Scientist: What surface does the nanobody cover on our target, a rhodanese-like domain-containing protein from the Asgard group?

Colleague: It covers a hydrophobic stretch near the N-terminus, one face of a helix, and a neighboring patch bearing arginines and an aspartate. The structures are computed, so every effect on binding is a prediction rather than a measurement.

Scientist: The target sequence is: MSWLIEIISREDLWSKIEKGDKFKLLDVRDTPDYKREHIVGALHVLIAKMDKKNLKKLLSEDDLIITYSKDVDCPASGIAAVKLQNLGYKNVLRYRGGWQEWKNSNLPTE

The starting binder is: EVQLVESGGGLVQPGRSLTLSCAASGFTTSGTPMGWYRQAPGKQRELVAAIAGGVTNYADSVKGRFTISRDNAKNSIYLQMNSLRPEDTALYYCAAERPGTIDLDYWGQGTQVTVSS

Numbering runs sequentially along each chain, without an antibody scheme. What happens with isoleucine in place of the binder's Asp105, which rests against target Trp3 from CDR3?

Colleague: That is predicted to diminish binding, so the starting design remains the incumbent, our best so far. The mutant has no reliable placement on the target, leaving the cause unclear.

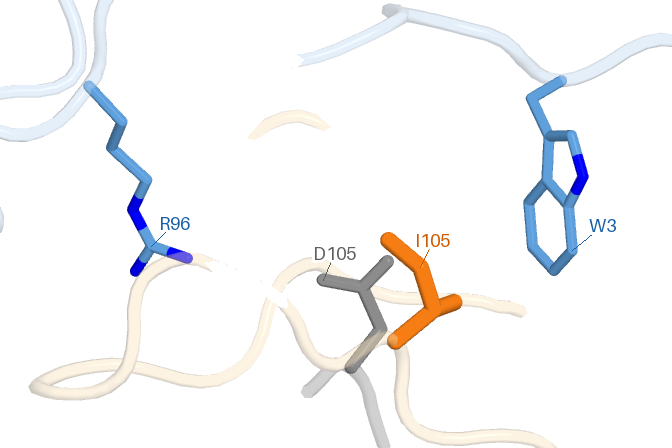
Isoleucine (orange) in place of binder Asp105 (gray), with target Trp3 and Arg96 in blue. Only one of the repeated predictions is pictured each time, with dashes for its possible hydrogen bonds; only those that persist from model to model count as bonds in the text.

Scientist: And threonine in place of Gly31, a CDR1 residue that grazes target Pro75?

Colleague: The two designs are about level by the score, and glycine stays. Threonine also only grazes Pro75, so its extra atoms apparently find little to do.

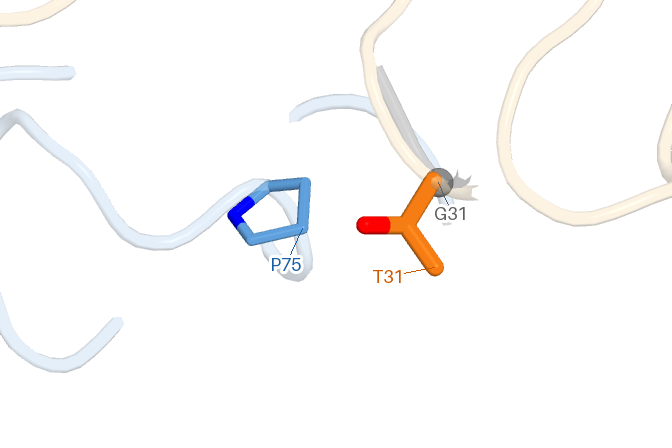
Threonine in place of binder Gly31, with target Pro75.

Scientist: Take leucine in place of Pro33 with valine in place of Ile102. The CDR1 proline skims target Ile5, Pro75, Gly78 and Arg94, while the CDR3 isoleucine lies against target Val72 and Arg96.

Colleague: The pair is predicted to boost binding and becomes the incumbent. Leu33 nestles against target Leu4 and Gly78, plausibly filling space between the N-terminal stretch and the helix. Val102 keeps the Arg96 contact and makes a backbone hydrogen bond to target Trp3. Binder Asn57 also shifts from target Gln85 to Val82. This mutant alone cannot divide the credit.

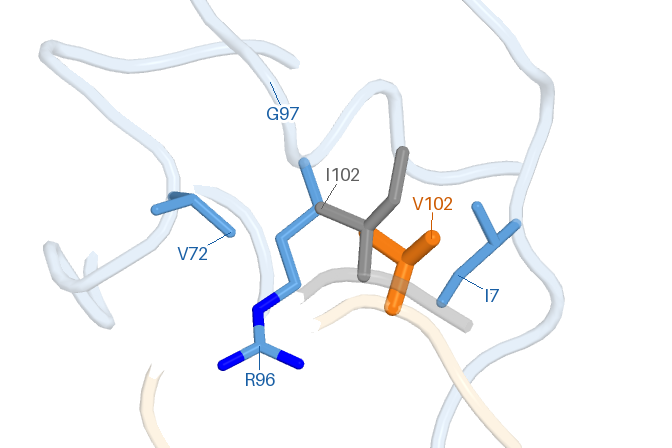
Valine in place of binder Ile102, with target Ile7, Val72, Arg96 and Gly97.

Scientist: What about tyrosine in place of Thr101, whose backbone hydrogen-bonds to target Arg96 from CDR3?

Colleague: It is inferior by the score, so threonine remains. The backbone bond survives, but binder Leu104 loses contact with target Trp3. The bulky ring may nudge the loop without adding useful packing.

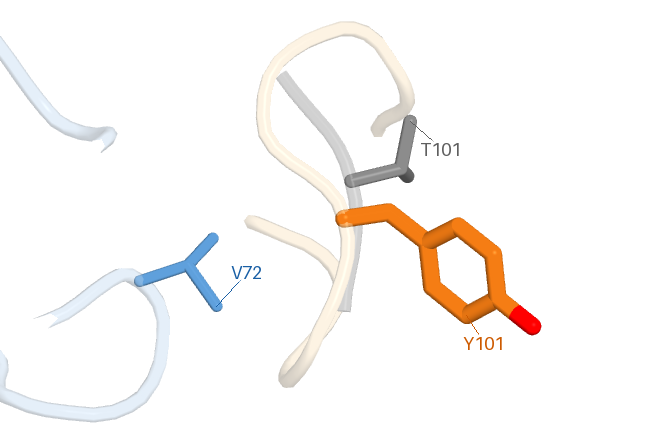
Tyrosine in place of binder Thr101, with target Val72.

Scientist: Consider methionine in place of Leu33, leucine in place of Tyr58 and valine in place of Ala95. Leu33 contacts target Leu4 and Gly78, Tyr58 in CDR2 makes a backbone hydrogen bond to target Asn86, and Ala95 in CDR3 meets Leu4.

Colleague: Together they are predicted to diminish binding, and none is kept. Met33 and Val95 both lie against target Trp3, Leu58 has no lasting contact, and the binder's framework Tyr37 loses its packing and hydrogen bond with Leu4. Losing the hold on Leu4 is a likely cause, though no single substitution can be blamed.

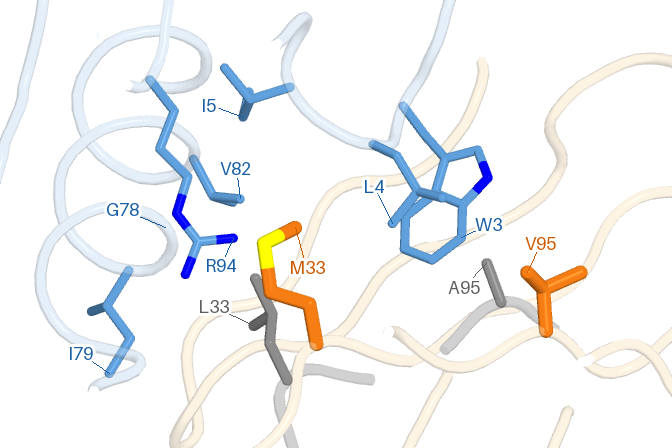
Methionine in place of binder Leu33 and valine in place of Ala95, with target residues including Trp3, Leu4 and Gly78.

Scientist: Suppose we have just proline in place of Leu33, the residue against target Leu4 and Gly78.

Colleague: That reversion is inferior to the incumbent by the score. Proline meets target Pro75 instead, while binder Asn57 and Leu104 let go of target Val82 and Trp3, respectively. Because Val102 is still present, this isolates a benefit from leucine, probably its reach to both Leu4 and the helix.

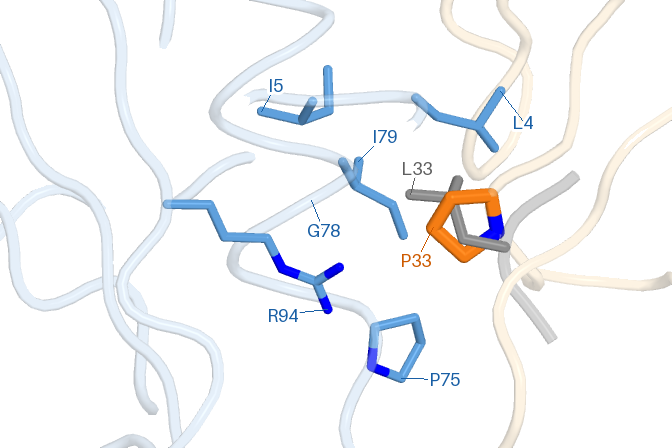
Proline in place of binder Leu33, with target residues including Leu4, Pro75 and Gly78.

Scientist: How about tyrosine in place of Gly31, lysine in place of Leu33 and glycine in place of Arg98? Gly31 brushes target Pro75, Leu33 meets target Leu4 and Gly78, and the backbone of Arg98 in CDR3 hydrogen-bonds to target Arg96.

Colleague: This mutant is predicted to diminish binding sharply and is dropped. It has no dependable bound arrangement. Lysine may bring charge into a nonpolar contact, and glycine may loosen CDR3, but the three effects cannot be separated.

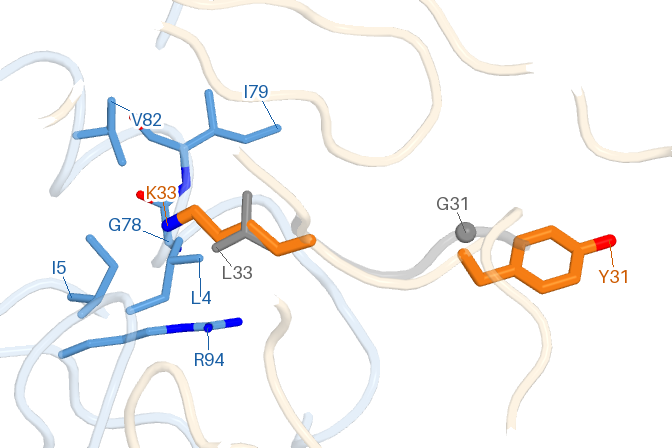
Lysine in place of binder Leu33 and tyrosine in place of Gly31, laid onto the earlier design's pose, with target residues including Leu4, Gly78 and Arg94.

Scientist: In CDR3, Leu104 leans on target Ser2 and Trp3. What does tryptophan in place of Leu104 do?

Colleague: By the score it is inferior, and the incumbent stands. Tryptophan keeps the Trp3 contact but loses Ser2, suggesting that a large ring fits awkwardly beside the target's N-terminus.

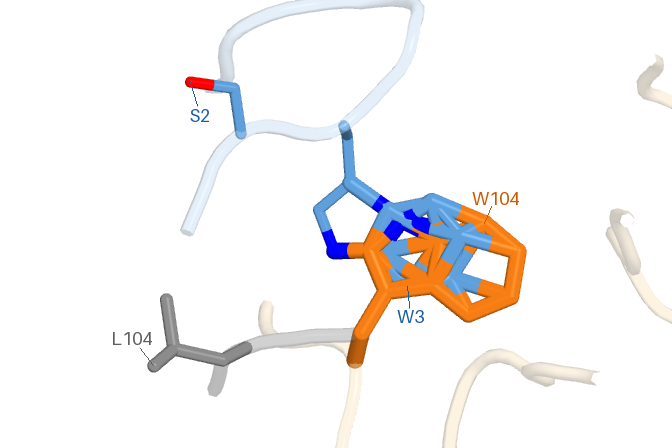
Tryptophan in place of binder Leu104, with target Ser2 and Trp3.

Scientist: And valine in place of Met34, a CDR1 residue in faint contact with target Leu4?

Colleague: The substitution is predicted to diminish binding, so methionine stays. Valine only skims target Trp3, and binder Leu104 comes away from that ring. This position usually faces a nanobody's core, so the effect may be indirect, through altered support for the loops.

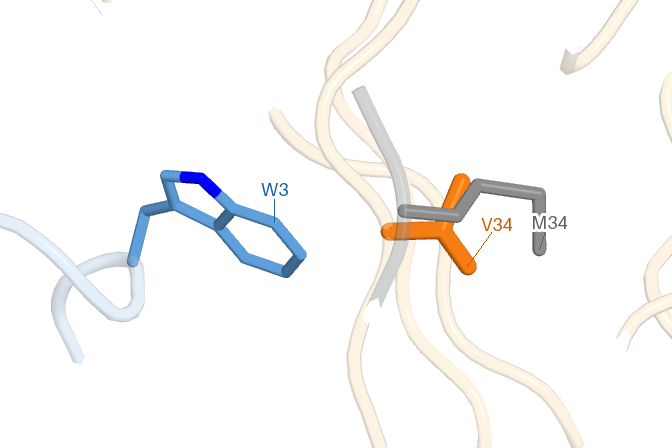
Valine in place of binder Met34, with target Trp3.

Scientist: What of tyrosine in place of Asp103, which just reaches target Trp3 from CDR3?

Colleague: That mutant is inferior by the score and is set aside. Tyrosine finds no consistent partner. Binder Ala95 gains contact with Trp3 while Leu104 loses it, and binder Asn57 leaves target Val82. The rearrangement seems to cost more than it returns.

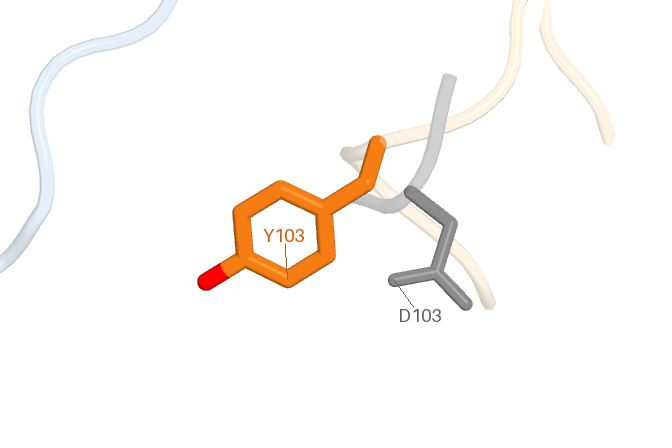
Tyrosine in place of binder Asp103, with no target residue close enough to draw.

Scientist: Glu97 in CDR3 forms salt bridges with target Arg94 and Arg96, and lies along the latter. What follows from lysine in place of Glu97?

Colleague: It is predicted to diminish binding greatly, so glutamate is retained. No trustworthy docking emerges. The likely reason is electrostatic: lysine removes the salt bridges and presents a positive charge to positively charged arginines.

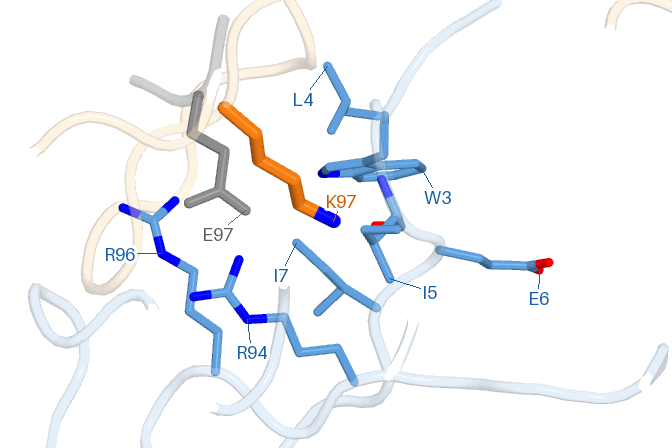
Lysine in place of binder Glu97, laid onto the earlier design's pose, with target residues including Trp3, Arg94 and Arg96.

Scientist: How does glycine in place of Leu33 fare, at the contact with target Leu4 and Gly78?

Colleague: It is far inferior by the score, and leucine stays. The mutant's placement is uncertain, but glycine presumably leaves a gap and makes CDR1 more flexible. The milder loss with proline, which retains some nonpolar bulk, fits that reading.

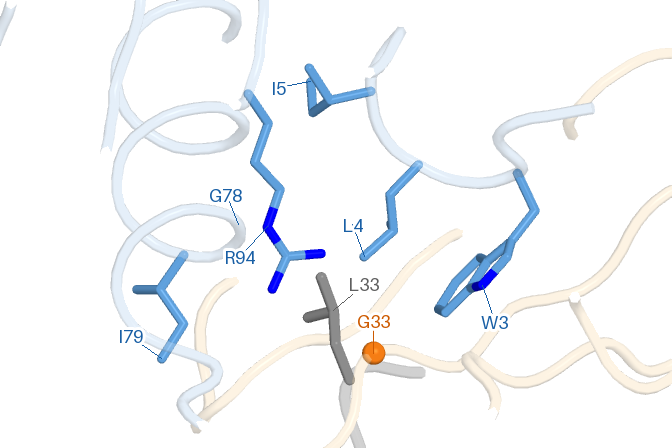
Glycine in place of binder Leu33, with target residues including Leu4, Ile5 and Gly78.

Scientist: Now take phenylalanine in place of Gly35, glutamate in place of Arg98 and glutamine in place of Val102. Gly35 in CDR1 grazes target Leu4, and Arg98 has its backbone bond to target Arg96. Val102 rests on that arginine and hydrogen-bonds through its backbone to target Trp3.

Colleague: The combination is predicted to diminish binding and is not carried forward. Its position on the target is too uncertain for reading contacts. Crowding near Leu4 or a disturbed CDR3 could contribute, but both are guesses.

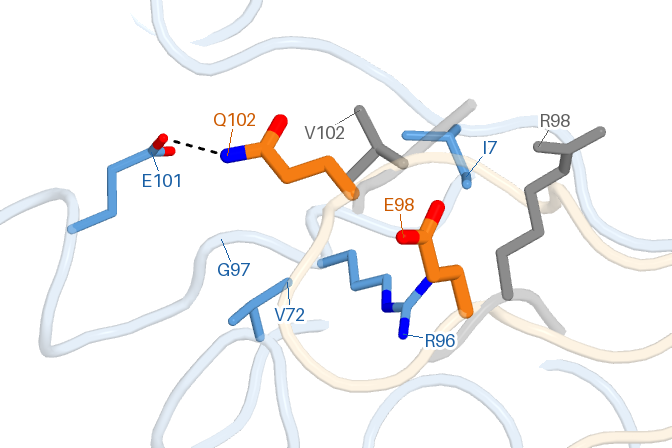
Glutamine in place of binder Val102 and glutamate in place of Arg98, with target residues including Val72, Arg96 and Glu101.

Scientist: What about tryptophan in place of Gly31, glutamine in place of Asn57 and serine in place of Arg98? Gly31 skims target Pro75, Asn57 in CDR2 sits against target Val82, and the Arg98 backbone bonds to target Arg96.

Colleague: By the score this is far inferior, leaving the incumbent unchanged. There is no credible bound model to explain it. Every mutant replacing Arg98 has lost ground, but each carries other substitutions, so that side chain's importance is unproven.

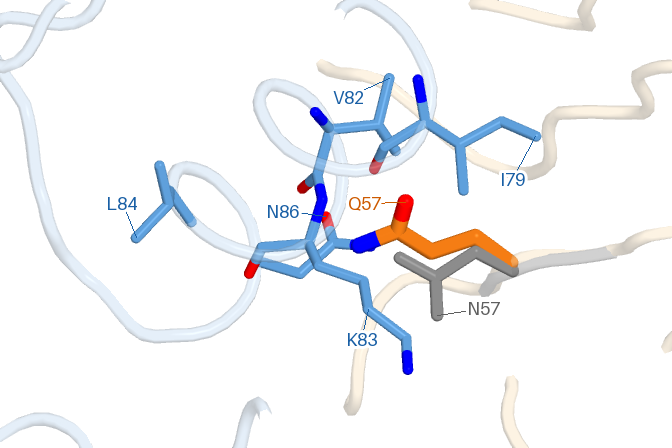
Glutamine in place of binder Asn57, laid onto the earlier design's pose, with target residues including Val82, Lys83 and Asn86.

Scientist: Consider isoleucine in place of each of Ala50, Ala52 and Asp105. In the incumbent's CDR2, Ala50 has no stable contact and Ala52 meets target Pro75 and Ile79. Asp105 lies against target Trp3 and Leu4 and hydrogen-bonds to the backbones of target Ser2 and Leu4.

Colleague: This mutant is predicted to boost binding and takes over as incumbent. Ile50 reaches target Leu4 and Ile5, Ile52 covers target Pro75, Gly78 and Ile79, and Ile105 keeps only Trp3. Binder Val102 gains target Val72, while binder Asn57 and Leu104 release target Val82 and Trp3, respectively. Fuller hydrophobic packing probably outweighs the lost hydrogen bonds. Ile105 alone was inferior in the starting design, which hints at the CDR2 pair, but the background differs and neither is isolated.

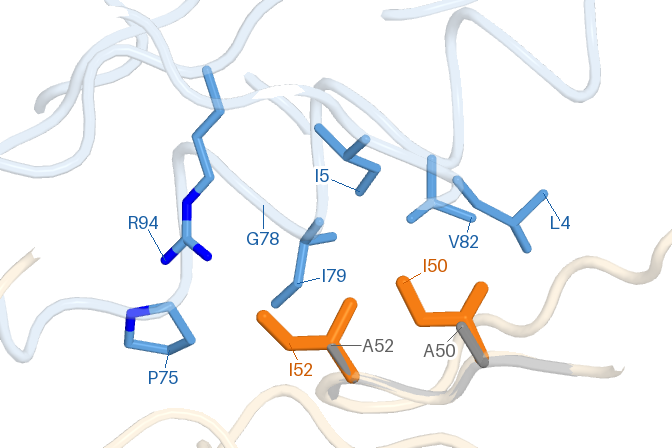
Isoleucine in place of binder Ala52 and Ala50, with the old binder laid onto the new pose and target residues including Leu4, Ile5, Pro75 and Ile79.

Scientist: Within CDR3, what about glycine in place of Pro99, isoleucine in place of Thr101 and alanine in place of Val102? Pro99 lightly touches target Asp73 and Arg96, the Thr101 backbone bonds to Arg96, and Val102 contacts target Val72 and Arg96.

Colleague: They are predicted to diminish binding severely and are discarded. Gly99 keeps the same faint contacts, Ile101 loses the hydrogen bond, and Ala102 merely brushes target Ile7. Binder Tyr37 also stops packing against target Ser2. Collectively, the substitutions may disturb the loop shape that presents its backbone to Arg96.

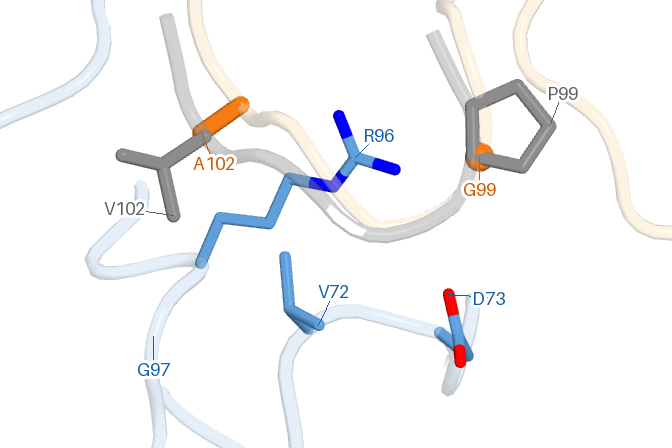
Alanine in place of binder Val102 and glycine in place of Pro99, with target Val72, Asp73, Arg96 and Gly97.

Scientist: And serine in place of Val55 with histidine in place of Gly100? The CDR2 valine lies across target Ile79, Val82 and Lys83, and the CDR3 glycine makes a backbone hydrogen bond to target Asp73.

Colleague: The pair is inferior by the score, so neither is adopted. His100 keeps the backbone bond and adds packing and further hydrogen bonding with Asp73, but Ser55 holds only Val82. Reduced nonpolar coverage of the helix may outweigh those gains, though histidine could carry its own cost.

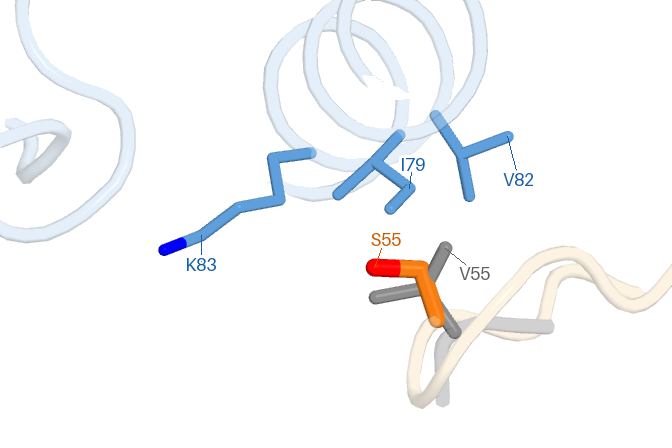
Serine in place of binder Val55, with target Ile79, Val82 and Lys83.

Scientist: What happens with glycine in place of Leu104, which has no persistent target contact in the incumbent?

Colleague: That mutant is superior by the score and becomes the incumbent. Glycine has no persistent contact either, and binder Val102 loses its packing against target Val72 and Arg96, so the contacts do not explain the gain. Given the tryptophan result, the loop may simply settle better with little bulk here.

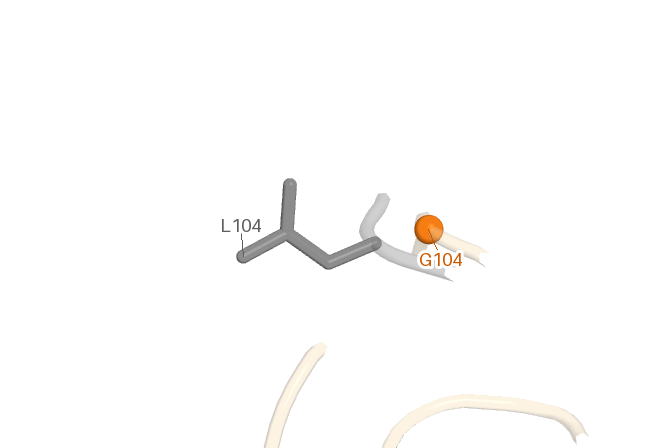
Glycine in place of binder Leu104, with no target residue near enough to show.

Scientist: Which design is best overall?

Colleague: The one carrying Leu33, Ile50, Ile52, Val102, Gly104 and Ile105. It is far superior to the start by the score, and its interface is predicted with moderate confidence. Its sequence is: EVQLVESGGGLVQPGRSLTLSCAASGFTTSGTLMGWYRQAPGKQRELVAIIIGGVTNYADSVKGRFTISRDNAKNSIYLQMNSLRPEDTALYYCAAERPGTVDGIYWGQGTQVTVSS

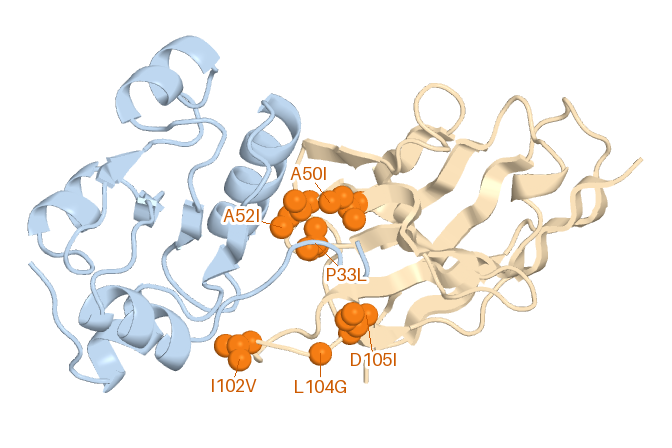
The whole final complex, with the target pale blue, the binder pale orange and side chains that differ from the start as orange spheres.

Scientist: So what does this target want from a binder?

Colleague: The predictions favor aliphatic side chains over the target's N-terminal stretch and helix. Leucine at binder position 33 has the clearest individual support. Ile50 against target Leu4 and Ile5, and Ile52 and Val55 along the helix, are supported only by combined substitutions. Binder Leu47 and Ile105 complete the modeled packing around target Leu4 and Trp3.

They also favor a negative charge at binder position 97, facing target Arg94 and Arg96, and a CDR3 shape that lets the backbone at positions 98, 100 and 101 hydrogen-bond to target Arg96 and Asp73. Glycine suits binder position 104. They argue against a positive charge at 97, glycine or proline at 33, valine at 34, and large aromatic rings at 101, 103 or 104.